The target is a DUF3846 domain-containing protein.

Target sequence: MAALEYVTLTGRIGALVVDYVDADTHPDEQIVSGFCDIFPRRPAGEILWADVTPRRGLALAPFRTRFDVSLGGELVTIVGGPVEILACNDALPIDELIYDLVFSQVRYDKRDQYIAPFAIRTLDTTGTIDLADPTLERLKPLANLKPLPTK

Starting antibody Fv, numbered sequentially along each chain: VH: QVQLVQSGAEVKKPGSSVKVSCKASGGSISYYVISWVRQAPGQGLEWMGGILPIDDATNYAQKFQGRVTITADESTSTAYMELSSLRSEDTAVYYCARELSNTPNGVIIYHDALDIWGQGTTVTVSS VL: QSALTQPASVSASPGQSITISCTGTSSDPGLLDTASWYQQHPGKAPKLLIFDVNERPSGVSHRFSGSKSGNTASLTISGLQAEDEADYYCASGEKKKGIVFGTGTKVTVL

All structures here, and every gain, loss or tie in binding, come from computation rather than measurement.

## Mutant 1: heavy 106 and 110

With heavy Gly106Asn and Tyr110Gly, both in CDR-H3, predicted binding is much weaker than for the starting design. The backbone hydrogen bonds from these positions to target Ala61 and Gly57 survive, and the asparagine adds contacts with target Phe63, Ile85, Leu86 and Tyr99. However, glycine gives up the tyrosine's packing against target Ile47, Gly57 and Ala59. Losing that ring is a plausible cause, though either edit could be responsible.

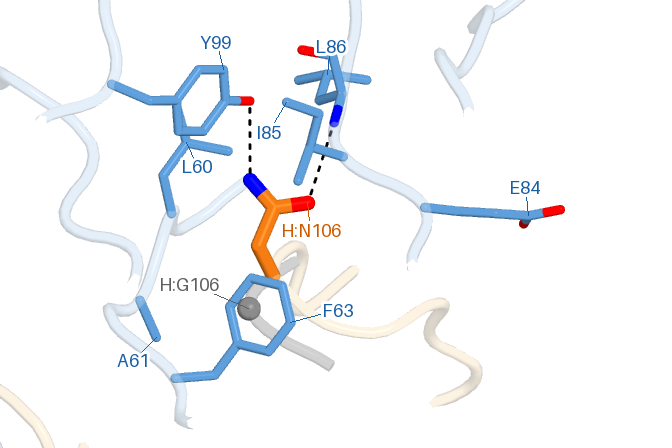
Heavy Gly106Asn near target Ala61, Phe63, Leu86 and Tyr99, with the old side chain gray, the new one orange and target residues blue. Only one of the repeated predictions is pictured each time, with dashes for its possible hydrogen bonds; the text goes by what most predictions agree on, which may be fewer bonds.

## Mutant 2: heavy 55 and light 34

Heavy Asp55Pro in CDR-H2 and light Thr34Pro in CDR-L1 are together expected to hurt binding. Both original residues only graze the target, whereas the heavy proline rests on target Ala44 and Gly45 and the light one on target Pro54. Meanwhile, heavy Tyr31 loses target Phe63 and heavy Ile54 loses target Ala61. Proline restricts the backbone, so the loops may fit less well despite the new contacts.

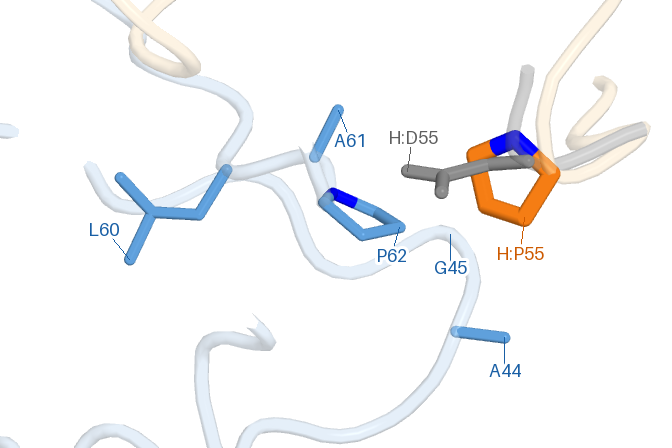
Heavy Asp55Pro beside target Ala44 and Gly45.

## Mutant 3: heavy 31, 55, 106 and 108

Combining heavy Tyr31His, Asp55Phe, Gly106Arg and Ile108Phe greatly reduces predicted binding. The complex cannot be modelled reliably, so the new contacts are unknown. Heavy Gly106 and Ile108 originally hydrogen-bond to the backbone of target Ala61 and Ala59. Larger side chains might crowd this pairing, but no single edit can be blamed.

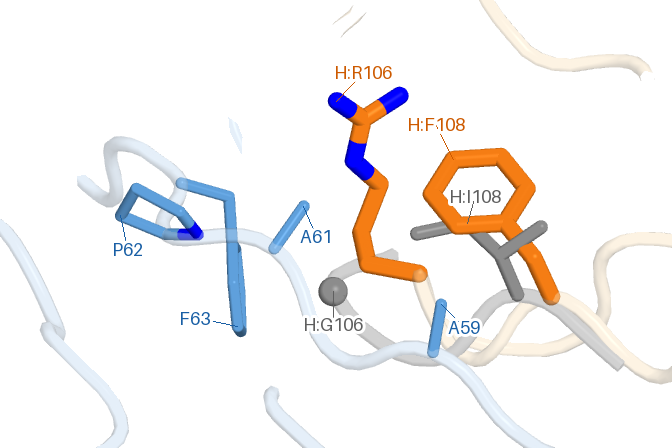
Heavy Ile108Phe and Gly106Arg with target Ala59, Ala61 and Phe63.

## Mutant 4: heavy 108

Heavy Ile108Met leaves predicted binding about unchanged. Like isoleucine, the flexible, nonpolar methionine packs against target Ala59 and keeps the backbone hydrogen bond to it. Elsewhere, heavy Ile54 and Asp55 gain contacts with target Ala44 and Gly45, while those around target Ala61 to Phe63 thin out. The starting design remains the best design so far.

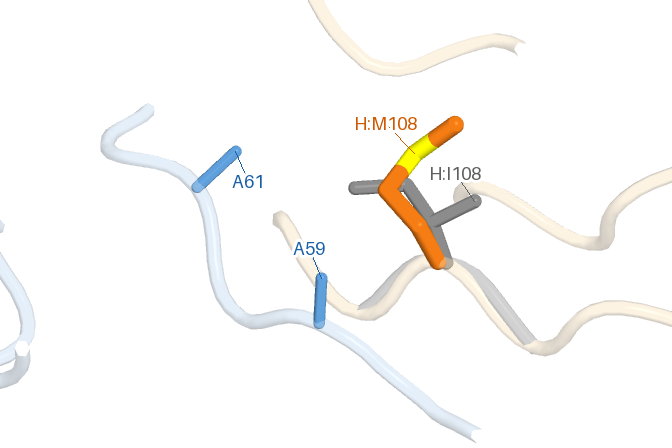
Heavy Ile108Met next to target Ala59 and Ala61.

## Mutant 5: heavy 108

The heavy Ile108Leu mutant is predicted to bind far more weakly. Leucine makes the same contacts with target Ala59, so these do not explain the drop. Farther away, heavy Ile54, heavy Pro104 and light Lys95 lose their packing on target Ala61, Tyr6 and Trp49, respectively. Since methionine is tolerated, side-chain shape may matter here as well as hydrophobicity.

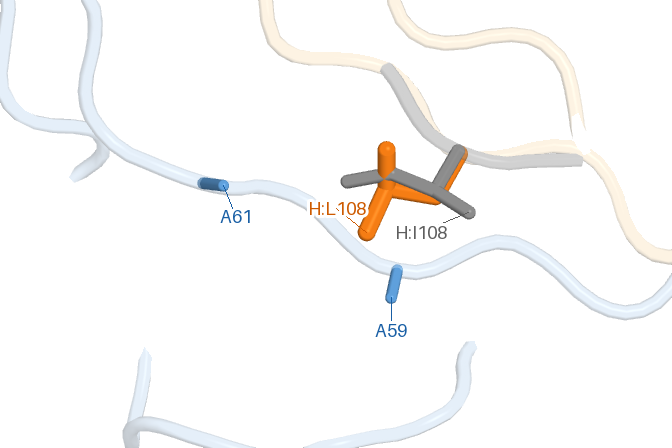
Heavy Ile108Leu next to target Ala59 and Ala61.

## Mutant 6: heavy 52 and light 52

Predicted binding is sharply reduced by heavy Leu52Phe in CDR-H2 with light Asp52Glu in CDR-L2. The glutamate keeps the salt bridge to target Arg56, and the phenylalanine lies against target Gly45, where leucine only brushed target Ala59. Heavy Tyr31, Ile54 and Pro104 each lose a packing contact, hinting that one or both larger residues shift the antibody's fit.

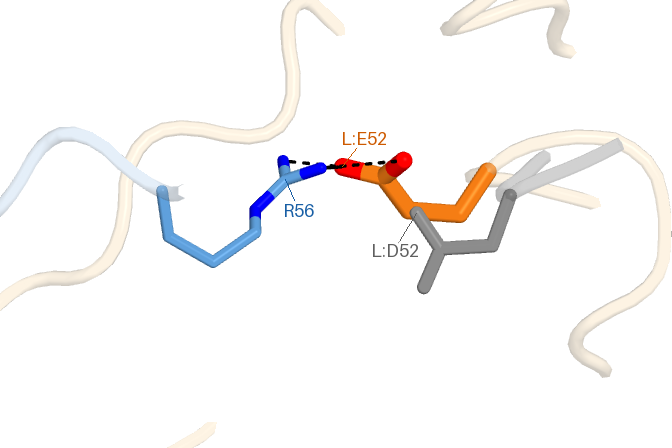
Light Asp52Glu facing target Arg56.

## Mutant 7: heavy 54 and light 34

With heavy Ile54Phe in CDR-H2 and light Thr34Arg, predicted binding is stronger. Isoleucine reached only target Ala61, while the broader ring also covers Pro62, and proline is a good packing partner for aromatics. The long arginine packs against target Pro54 and hydrogen-bonds to the backbone of target Arg55. Either edit could supply the gain. Both are carried forward in the best design so far.

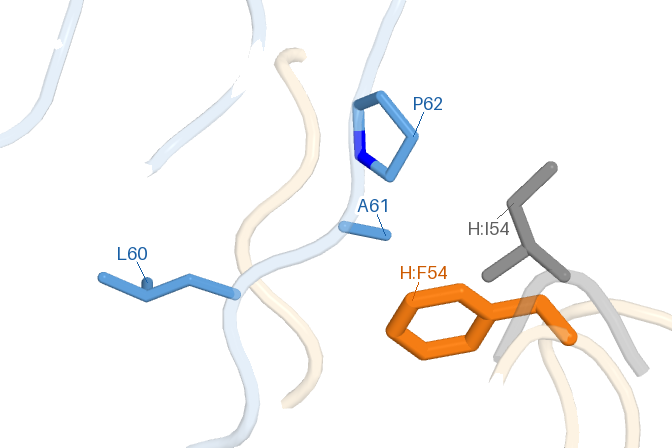
Heavy Ile54Phe beside target Ala61 and Pro62.

## Mutant 8: heavy 31 and light 96

Heavy Tyr31Ile in CDR-H1, paired with light Lys96Leu in CDR-L3, is expected to hurt binding considerably. Tyrosine packs against target Ala61, which the shorter isoleucine hardly reaches. Leucine also loses the lysine's faint contact with target Trp49. The missing ring looks the likelier cause, but the edits are not tested separately.

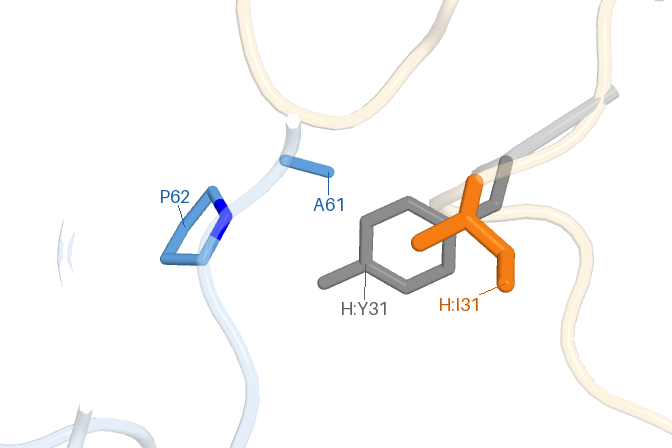
Heavy Tyr31Ile near target Ala61 and Pro62.

## Mutant 9: heavy 54, 57, 105 and 110

Heavy Phe54Leu, Ala57Gln, Asn105Gly and Tyr110Pro together make predicted binding much weaker. No dependable model of the complex emerges. The edits remove two rings that pack on the target, along with the asparagine that meets target Phe63. Proline also lacks a backbone NH, which could disturb the pairing with target Gly57, though the individual effects are unknown.

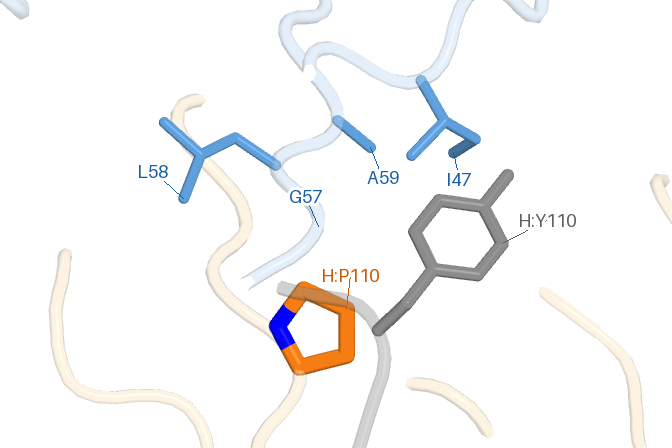
Heavy Tyr110Pro with target Ile47, Gly57, Leu58 and Ala59.

## Mutant 10: heavy 111

Predicted binding is improved by heavy His111Phe in CDR-H3. Histidine hydrogen-bonds to target Arg56, whereas phenylalanine packs against target Trp49. The salt bridge from light Asp52 and the hydrogen bond from light Arg34 also disappear, which suggests that aromatic packing is worth more here than these polar links. The edit joins the best design so far.

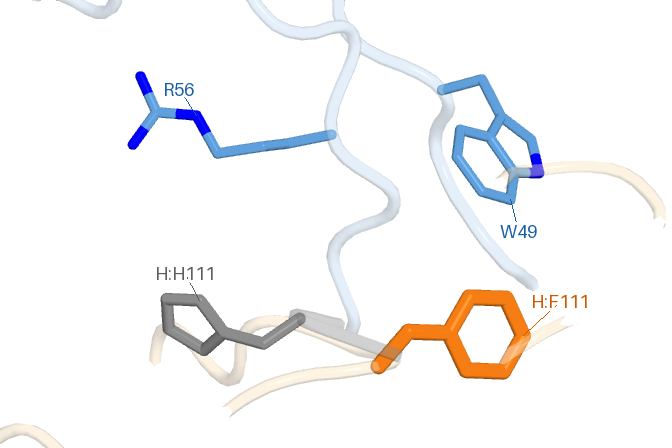
Heavy His111Phe with target Trp49 and Arg56.

## Mutant 11: heavy 106

With heavy Gly106Phe alone, the antibody is predicted to bind more weakly. The backbone hydrogen bond to target Ala61 remains, and the ring adds packing on target Ala61 and Phe63, so no lost contact explains the result. The loop may need glycine's small size or backbone freedom, which would also fit the asparagine and arginine mutants.

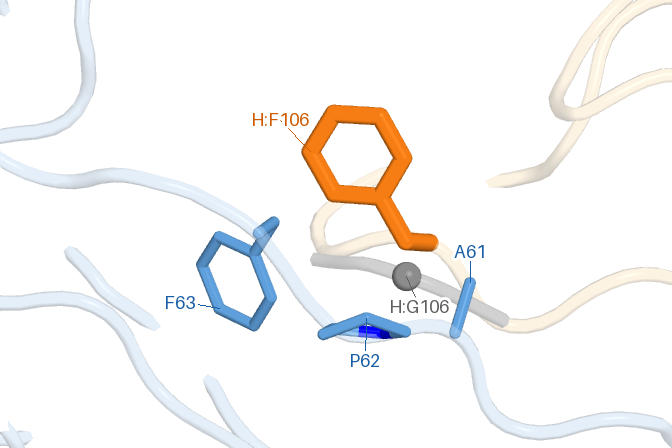
Heavy Gly106Phe near target Ala61 and Phe63.

## Mutant 12: heavy 54

Heavy Phe54Trp reduces predicted binding. Tryptophan covers the same target residues as phenylalanine, Ala61 and Pro62, and gains no new partner. The contacts offer no clear reason, although the larger ring may fit this spot less comfortably.

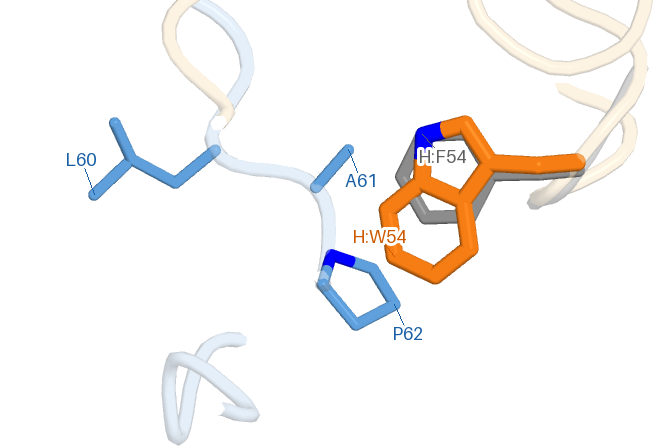
Heavy Phe54Trp beside target Ala61 and Pro62.

## Mutant 13: light 95

After light Lys95Arg in CDR-L3, predicted binding is essentially unchanged. Both long, positive side chains pack against target Trp49. Arginine also brings its charge close to target Arg55, apparently at little net cost. The best design so far keeps lysine.

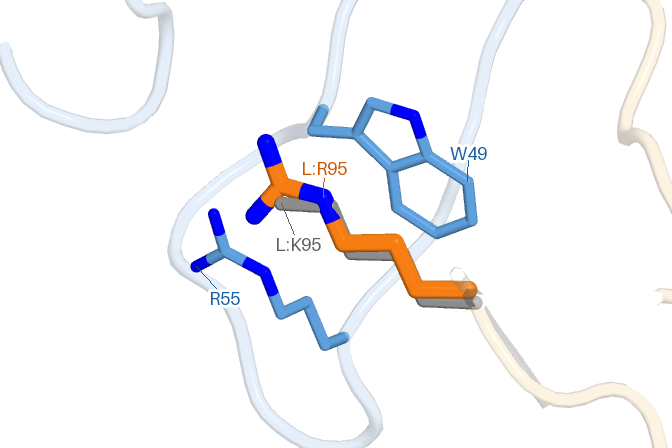
Light Lys95Arg near target Trp49 and Arg55.

## Mutant 14: heavy 57, 110 and 112, light 54

Heavy Ala57Val, Tyr110Phe and Asp112Asn with light Asn54Ser give a design predicted to bind more tightly. In CDR-H2, valine keeps alanine's contact with target Gly45 and extends to the nonpolar target Ile47. Heavy Phe110 preserves the tyrosine's packing and backbone hydrogen bond, so the hydroxyl seems dispensable.

Heavy 112 and light 54 make no lasting contact before or after, while heavy Pro104 gains packing on target Tyr6 and Glu84. The added packing may explain the gain, but no edit is isolated. All four enter the best design so far.

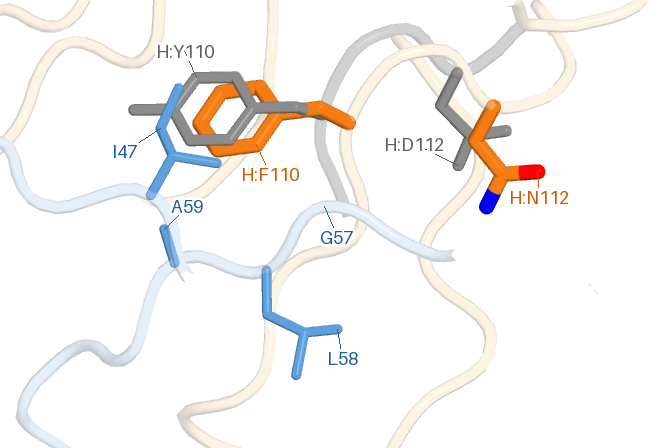
Heavy Tyr110Phe and Asp112Asn with target Ile47, Gly57, Leu58 and Ala59.

## Mutant 15: heavy 109

Heavy Ile109Asn makes little difference to predicted binding. Isoleucine packs against target Leu58, while the polar asparagine only skims target Arg56 to Leu58. New contacts from heavy Val107 to target Leu60 and heavy Asp55 to target Ala44 may compensate. The edit is not carried forward.

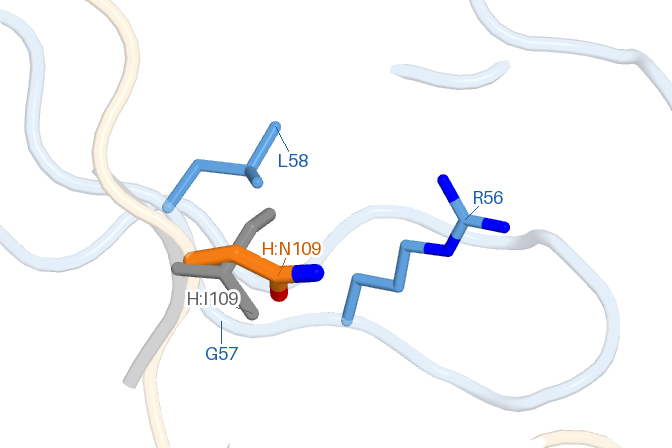
Heavy Ile109Asn alongside target Arg56, Gly57 and Leu58.

## The resulting design

Mutant 14 is the best overall, with a confidently modelled interface and predicted binding far stronger than at the start. It carries heavy Ile54Phe, Ala57Val, Tyr110Phe, His111Phe and Asp112Asn, plus light Thr34Arg and Asn54Ser.

Final sequence: VH: QVQLVQSGAEVKKPGSSVKVSCKASGGSISYYVISWVRQAPGQGLEWMGGILPFDDVTNYAQKFQGRVTITADESTSTAYMELSSLRSEDTAVYYCARELSNTPNGVIIFFNALDIWGQGTTVTVSS VL: QSALTQPASVSASPGQSITISCTGTSSDPGLLDRASWYQQHPGKAPKLLIFDVSERPSGVSHRFSGSKSGNTASLTISGLQAEDEADYYCASGEKKKGIVFGTGTKVTVL

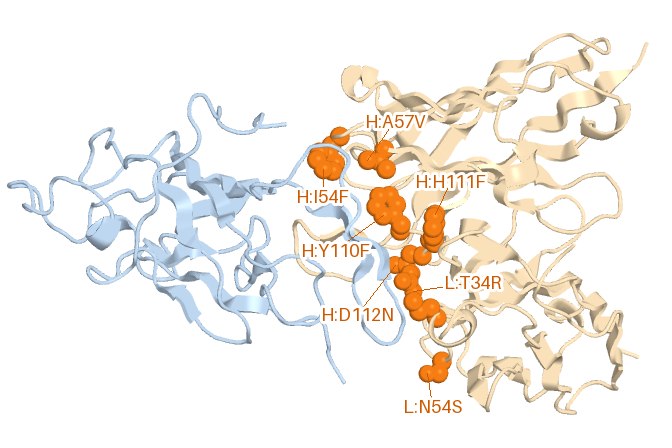
The final complex, with the target pale blue, the antibody pale orange and side chains that differ from the start as orange spheres.

## What this target wants

The predictions favor a CDR-H3 running along the target's Arg56 to Leu60 strand and the loop after it, with backbone hydrogen bonds from heavy 106, 108 and 110 to target Ala61, Ala59 and Gly57. Heavy 106 does best as glycine, and heavy 108 as isoleucine or methionine.

Around this pairing, they favor nonpolar packing: phenylalanine or tyrosine at heavy 110 over target Ile47 and the strand, phenylalanine at heavy 111 against target Trp49, and phenylalanine at heavy 54 on target Ala61 and Pro62. Heavy Tyr31, heavy Val57 and light Arg34 also contact the target in the best design, though their separate contributions are unknown. Light 95 accepts lysine or arginine, heavy 109 tolerates asparagine, and the salt bridge to target Arg56 appears expendable.

The predictions argue against phenylalanine at heavy 106, leucine at heavy 108 and tryptophan at heavy 54. Less directly, they disfavor removing the ring at heavy 31 or 110, and placing prolines at both heavy 55 and light 34. Extra contacts alone do not ensure stronger predicted binding.